A proline at the start of a helix stands out on the target, a bacteriophage protein, amid a largely nonpolar patch with polar edges. A 79-residue minibinder covers this patch with its second and third helices and a loop. Every structure and outcome here is computed, and none comes from a measurement.

Target sequence: MVEINLTIDEIKAHLNLDHDLDDELLEAYKVATLEVCQKHIGKTFGEEETEKTIPFTPAIKIGCLMYIAYLYTNREAVTDLANLKPAPMTISALWEVYREPCAY

Starting binder and first lead: SLFMKRLKKFLKKYNINISAELIKEAFKELYPRMYAKGMESKAQEYLANILAELTYLYTEEVFQEGLEVAKEFEKEMNQ

Folding the sequences together gives this model.
């Protein structure tokens, strides 16, 4: 079991958000972002780095914060999904350096 | 350090509420991994892009300011 050191308060600080109205939404974005991050890296969070696990590190945390902010910002602007595209090299660039080359 | 001084100025200027210490630790993890992936010639740009993305402004001016911060980081890592 791995404790993920990423709190709603940290997320709200990154967003400059000074209210609690969206805490449940931010929690959902956190869960989704952690899943996307693990799939992008190809490893799951664990206490040590192995072929299958990776610790929740500062760089991964910053990438998650950026991704959550992307989701939150677009929730207000988006009734037009033409602008909503993930840019892995732009938003998840921090996670890319942890990705091992595909051996398949 | 000069890197931390410039980083803190950057974060304050753009109202970024991520601690400079967390960003420093992130950069220290990323830099050797970039070397391992053959990205050393692009390391400054990579780090500058991360800083620019944190501002959500991502303009040429912001990128160039981030590049100055990234250059200072690289100097410290290569001492």
């Amino acid at each position: 079991m791995v404790e993920i050191n990423l709190t709603i308060d940290e997320i709200k600080a990154h967003l400059n958000l000074d209210h609690d109205l969206d805490d449940e939404l931010l929690e959902a974005y956190k869960v989704a972002t952690l899943e996307v991050c693990q799939k992008h890296i190809g490893k799951t969070f664990g206490e040590e780095e192995t072929e299958k696990t990776i610790p929740f590190t500062p760089a991964i945390k910053i990438g998650c914060l950026m991704y959550i902010a992307y989701l939150y910002t677009n929730r207000e602007a988006v009734t037009d999904l033409a602008n909503l595209k993930p840019a892995p090299m732009t938003i998840s660039a921090l996670w890319e350096v942890y990705r091992e080359p595909c051996a398949y | 350090s000069l890197f931390m001084k410039r980083l803190k100025k950057f974060l304050k200027k753009y109202n970024i509420n991520i601690s400079a210490e967390l960003i420093k630790e992130a950069f220290k993890e990323l830099y050797p991994r970039m070397y391992a992936k053959g990205m050393e010639s692009k390391a400054q740009e990579y780090l500058a892009n991360i800083l620019a993305e944190l501002t959500y402004l991502y303009t040429e001016e912001v990128f160039q300011e981030g590049l100055e911060v990234a250059k200072e980081f690289e100097k410290e890592m290569n001492q």

## Isoleucines at 17 and 29

Does N17->I/E29->I make a better, worse or equivalent binder? A far worse one, by prediction. In the current lead, binder N17 hydrogen-bonds to target N16 and the A13 backbone, and binder E29 to target T57 and Y98. Isoleucine side chains cannot make these bonds, and no reliable pose emerges, though the two replacements cannot be judged separately.

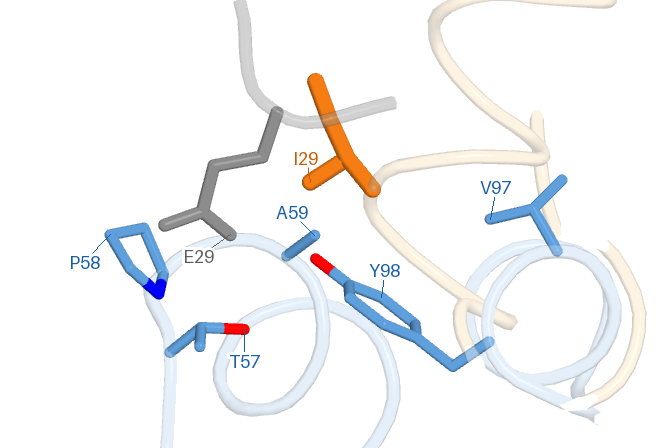
E29->I is laid onto the earlier pose near target T57, P58 and Y98, with the old side chain gray, the new one orange and target residues blue. Each close-up shows one of several predicted models, with close polar atoms joined by dashes; a bond that most other predictions lack is treated as absent in the text.

## Aspartate at 29

How does the E29->D candidate bind compared with the current lead? It is predicted to bind about as well, so the lead stays. The shorter acid keeps the hydrogen bond to target Y98 and rests against that ring, but loses T57 and P58, suggesting that those contacts are dispensable.

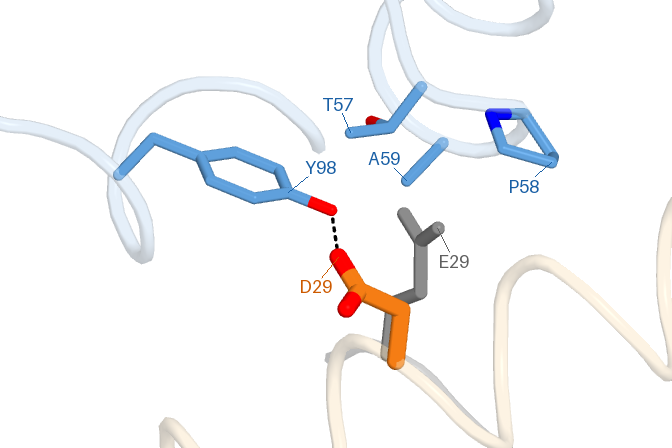
E29->D is shown with target T57, P58 and Y98.

## Lysine at 30

What does L30->K do to the interaction? It is predicted to loosen it. Binder L30, on helix 2, nestles among target A59, V97 and Y98. The lysine candidate cannot be placed with confidence, plausibly because burying a charge among these groups is costly.

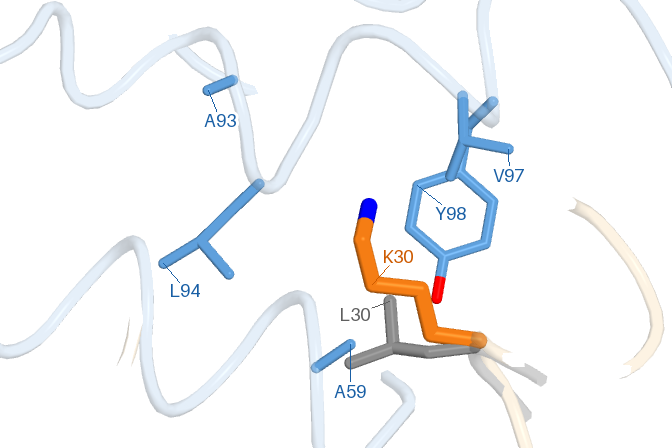
L30->K is shown with target A59, L94, V97 and Y98.

## Isoleucine at 26

What effect should we expect from A26->I? It is expected to diminish binding. The methyl of binder A26, on helix 2, sits against target P58 and A59. A branched side chain may crowd this close approach, although the candidate's pose is too uncertain to tell.

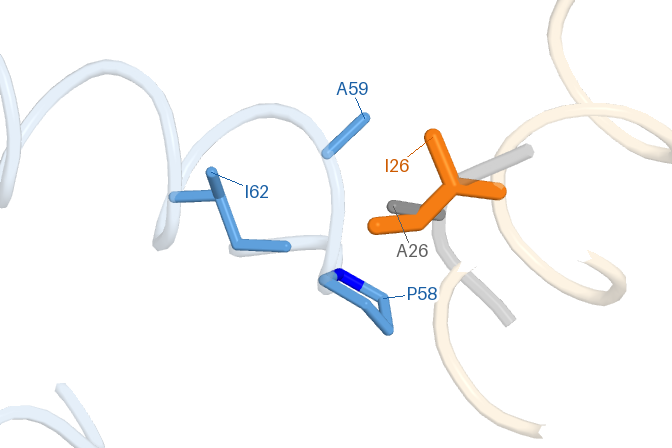
A26->I is shown with target P58, A59 and I62.

## Lysine at 18, proline at 29

Does I18->K/E29->P improve the fit at the interface? No, predicted binding worsens greatly, and no dependable pose is found. Lysine brings a charge where binder I18 lies against target H14 and L65. Proline gives up the hydrogen bonds to target T57 and Y98 and may distort helix 2. Either or both could be responsible.

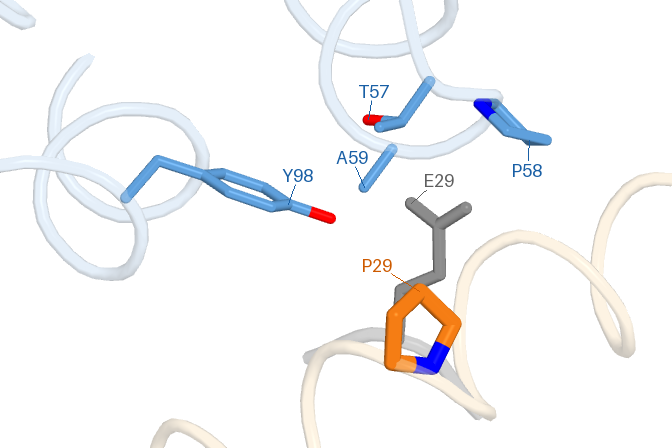
E29->P is shown with target T57, P58 and Y98.

## Tryptophan at 56

Is binding better after Y56->W? No, it is predicted to be about unchanged. Binder Y56, in a loop, only grazes target H14, M66 and A69. Tryptophan settles against target L15 and A69, while binder I23 loses target I62. The added packing brings no evident net gain, and tyrosine stays.

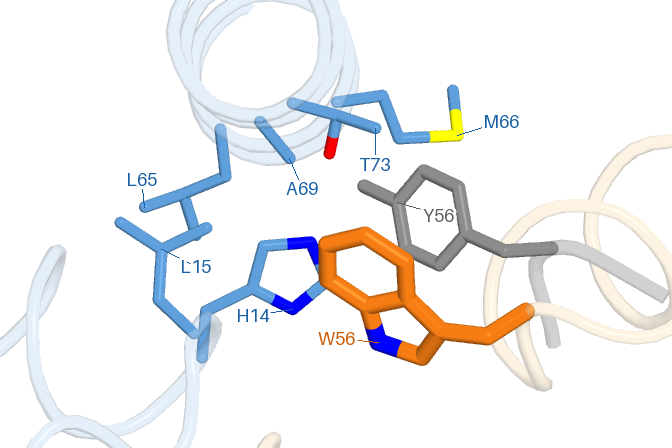
Y56->W is shown with target H14, L15, M66 and A69.

## Lysine at 54

Is the L54->K candidate better, worse or equivalent? It is a worse binder in the prediction. Binder L54, on helix 3, leans on target M66. A charged amine is probably a poor partner for that greasy side chain, but there is no trustworthy pose to inspect.

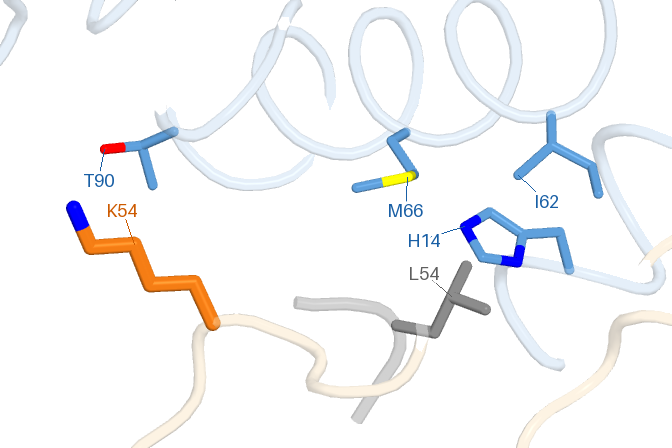
L54->K is laid onto the earlier pose near target H14, I62 and M66.

## Valine at 18, tryptophan at 56

How does I18->V/Y56->W compare with the current lead? Its computed binding is much the same. The smaller valine keeps target H14 but loses L65, while tryptophan meets target H14, L15 and A69. Since tryptophan alone changes little, valine seems tolerated too. Neither is carried forward.

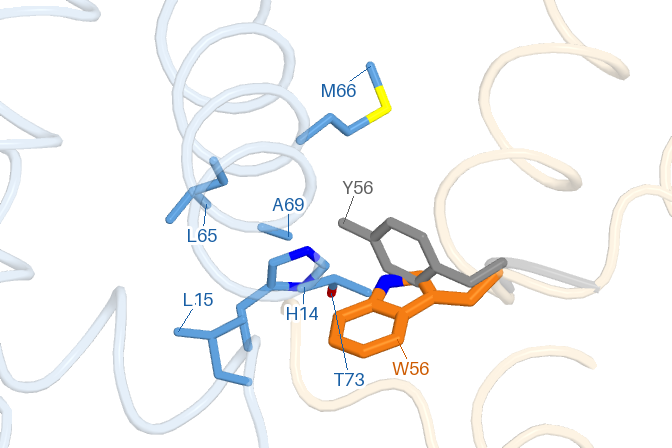
The Y56->W replacement of this pair is shown with target H14, L15 and A69.

## Glycine at 54

What does L54->G do to the interaction? It loosens the modelled interaction. Without a side chain, binder position 54 hardly reaches target M66, and farther away binder E29 loses its hydrogen bond to target T57. Lost packing is a likely cause, and glycine may also destabilize the helix.

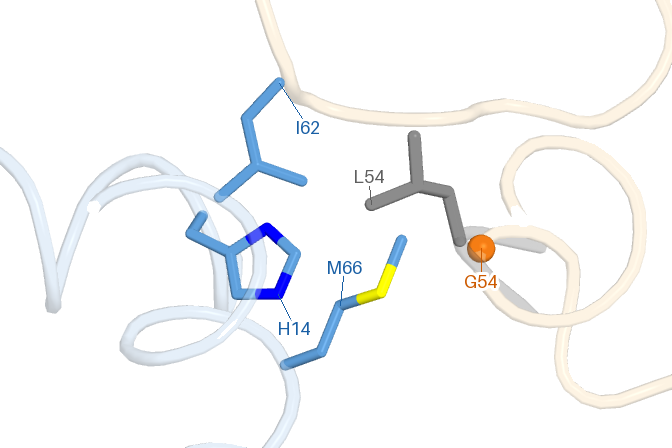
L54->G is shown with target H14, I62 and M66.

## Tryptophan at 18, leucine at 50

What is the likely effect of I18->W/I50->L? Binding is expected to weaken, and the pose becomes uncertain. Tryptophan may be too large for the space binder I18 fills beside target H14 and L65, while leucine reshapes the side chain facing target L94. This pair does not reveal which matters more.

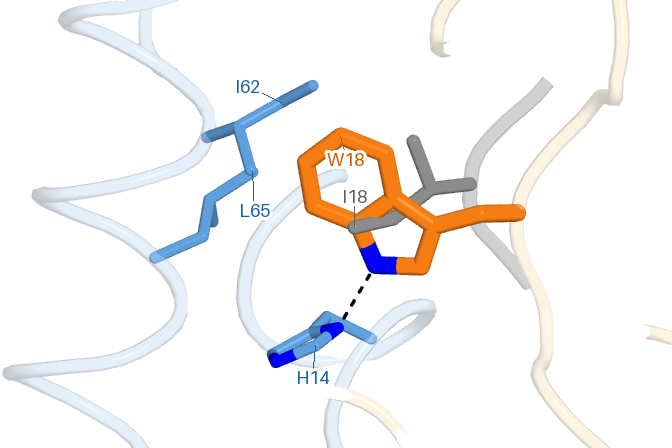
I18->W is shown with target H14, I62 and L65.

## Glycine at 56

Does Y56->G improve the fit? Yes, predicted binding improves, and this candidate becomes the current lead. The ring's glancing contacts disappear, and glycine makes no lasting ones. Elsewhere, binder E29 gains target A59 and binder Y46 bonds to the target L94 backbone, while binder L30 loses target V97. Perhaps a more flexible loop lets the helices settle differently.

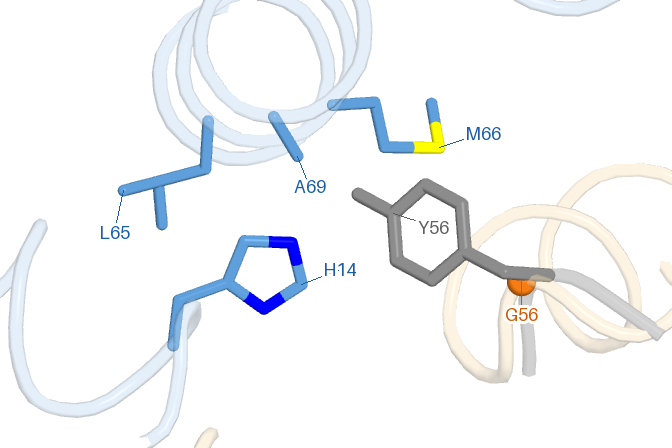
Y56->G is shown with target H14, M66 and A69.

## Tyrosine at 30

Is binding better after L30->Y? No, it is predicted to be worse. Tyrosine keeps target A59 and L94, trades Y98 for V97 and adds a hydrogen bond to the A59 backbone, while binder Y46 loses target V97. Together with the lysine result, this suggests a pocket suited to a moderately sized, fully nonpolar side chain.

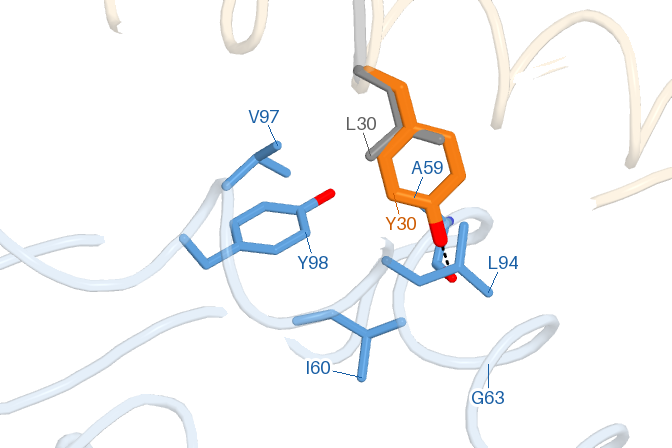
L30->Y is shown with target A59, L94, V97 and Y98.

## Valine at 26

Does A26->V give a better, worse or equivalent binder? The prediction is a far worse one. Valine keeps target P58 and A59 and adds I62, but binder I18, L22 and I23 lose target L65, K61 and I62, respectively. New contacts elsewhere do not compensate. As with isoleucine, branching may disturb the seating of helix 2, though why the smaller valine costs more is unclear.

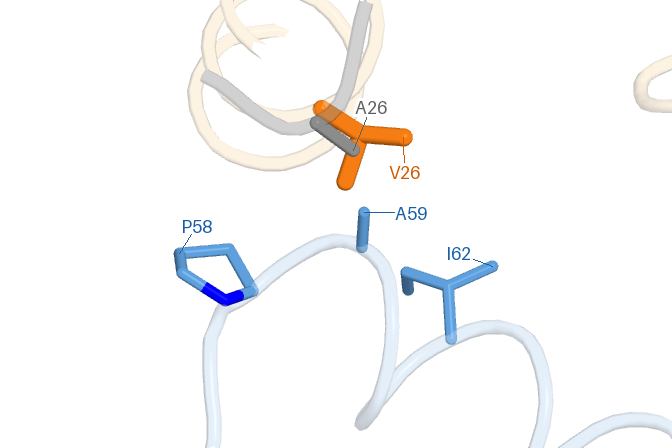
A26->V is shown with target P58, A59 and I62.

## Lysine at 35, proline at 58

How does Y35->K/Y58->P bind compared with the current lead? It is predicted to bind more tightly, and both replacements are kept. Neither binder position, 35 on helix 2 or 58 in a loop, touches the target consistently before or after. Binder L30 regains target V97, but the contacts do not really explain the gain or assign it to either replacement.

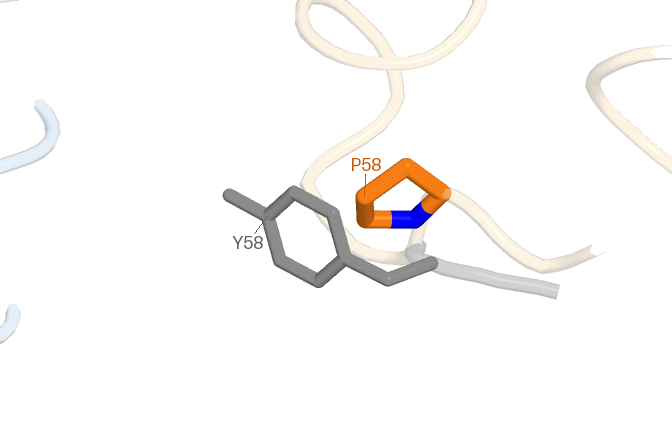
Y58->P is shown with no target residue near enough to draw.

## Leucine at 46

What does Y46->L do to the interaction? It greatly tightens the predicted interaction, giving a new lead. Binder Y46, on helix 3, touches target A93, L94 and V97 and hydrogen-bonds to the A93 and L94 backbone. Leucine keeps only the packing against A93 and L94, and binder N49 now reaches target T90. A compact side chain may let the helices fit together better, outweighing the lost bonds.

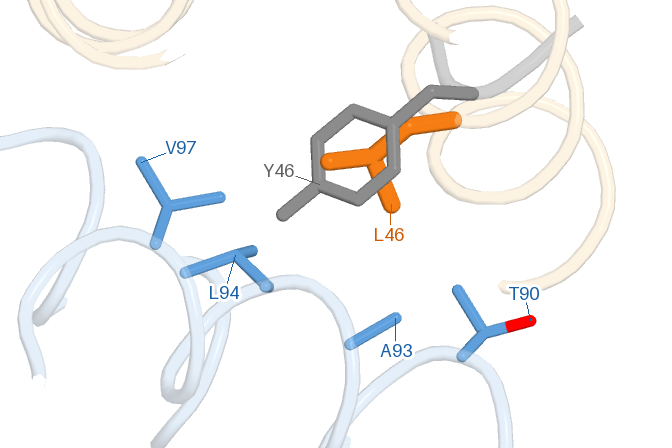
Y46->L is shown with target T90, A93, L94 and V97.

## Glutamine at 34, tyrosine at 46

What should we expect from M34->Q/L46->Y? It is expected to diminish binding sharply. Binder M34 rests on target V97, which glutamine merely brushes. Tyrosine recovers its backbone hydrogen bonds, while binder N49 loses target T90. The previous candidate suggests that tyrosine could explain much of the drop, leaving glutamine's share unknown.

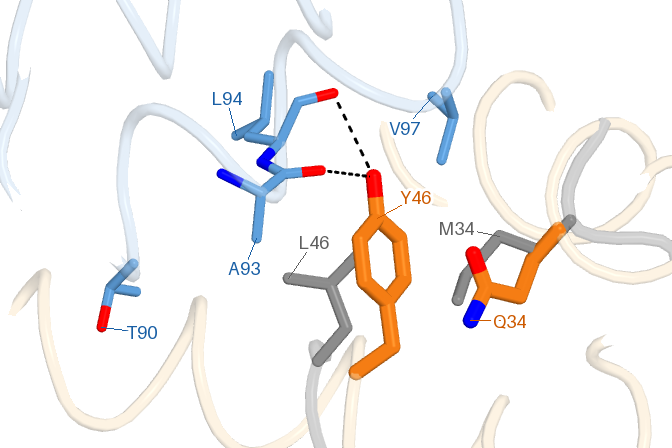
M34->Q/L46->Y is shown with target T90, A93, L94 and V97.

## Phenylalanine at 46

Does L46->F improve complementarity? No, computed binding worsens. The ring adds target V97 to leucine's contacts with A93 and L94, yet binder N49 again loses target T90. Phenylalanine has no hydroxyl, so aromatic bulk itself seems to be part of the problem.

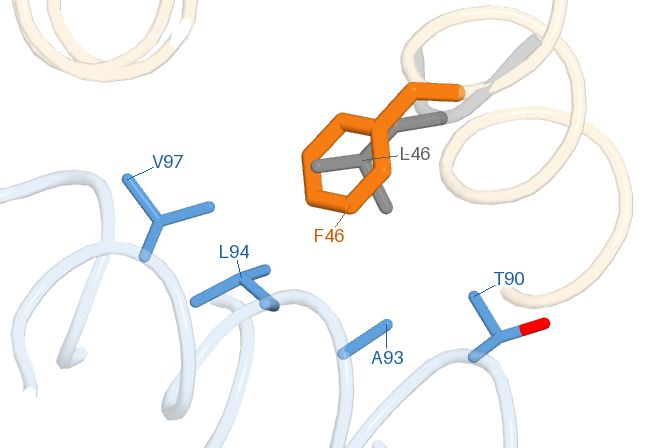
L46->F is shown with target T90, A93, L94 and V97.

## Phenylalanine at 54

Is binding better after L54->F? No, it is modelled as worse. Phenylalanine keeps target M66 and reaches H14 and I62, but binder I18 loses target L65, hinting at crowding. With lysine and glycine also falling short, this position appears to need both leucine's size and its nonpolar character.

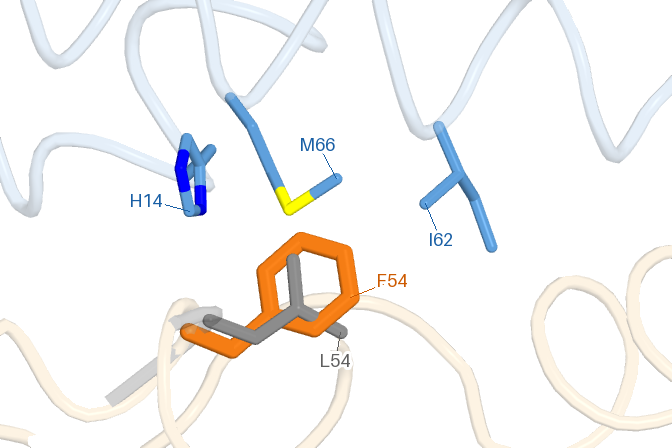
L54->F is shown with target H14, I62 and M66.

## What the target favors

The best design overall carries Y35->K/Y46->L/Y56->G/Y58->P. Its interface is modelled with confidence, and it is predicted to bind far better than the starting binder.

Its sequence: SLFMKRLKKFLKKYNINISAELIKEAFKELYPRMKAKGMESKAQELLANILAELTGLPTEEVFQEGLEVAKEFEKEMNQ

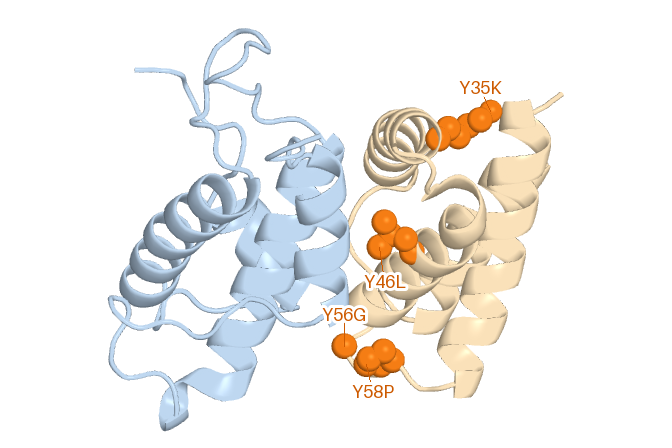
The whole final complex shows the target in pale blue and the binder in pale orange, with side chains that differ from the start as orange spheres.

The predictions favor a closely fitted aliphatic core. On binder helix 2, that means a small alanine at 26 against target P58 and A59, and leucine at 30 among target A59, L94, V97 and Y98. On helix 3, it means leucine at 46 against target A93 and L94, and leucine at 54 against target M66. Binder I18, L22, I23, M34 and I50 extend this surface, with valine apparently acceptable at 18.

At the rim, the favored design keeps polar partners: binder N17 for target A13 and N16, an acid at 29 for target Y98, binder R33 in a salt bridge with target E49, and binder K37 for the target backbone at E96 and R99. Outside the contact surface, the predictions prefer glycine at 56 and the pairing of K35 with P58 in the binder.

They disfavor lysine at 30 or 54, branched side chains at 26, glycine at 54, and the aromatic rings tried at 30, 46 and 54. On this target, a side chain that reaches more residues or adds a hydrogen bond can still weaken predicted binding, so check what its neighbors lose.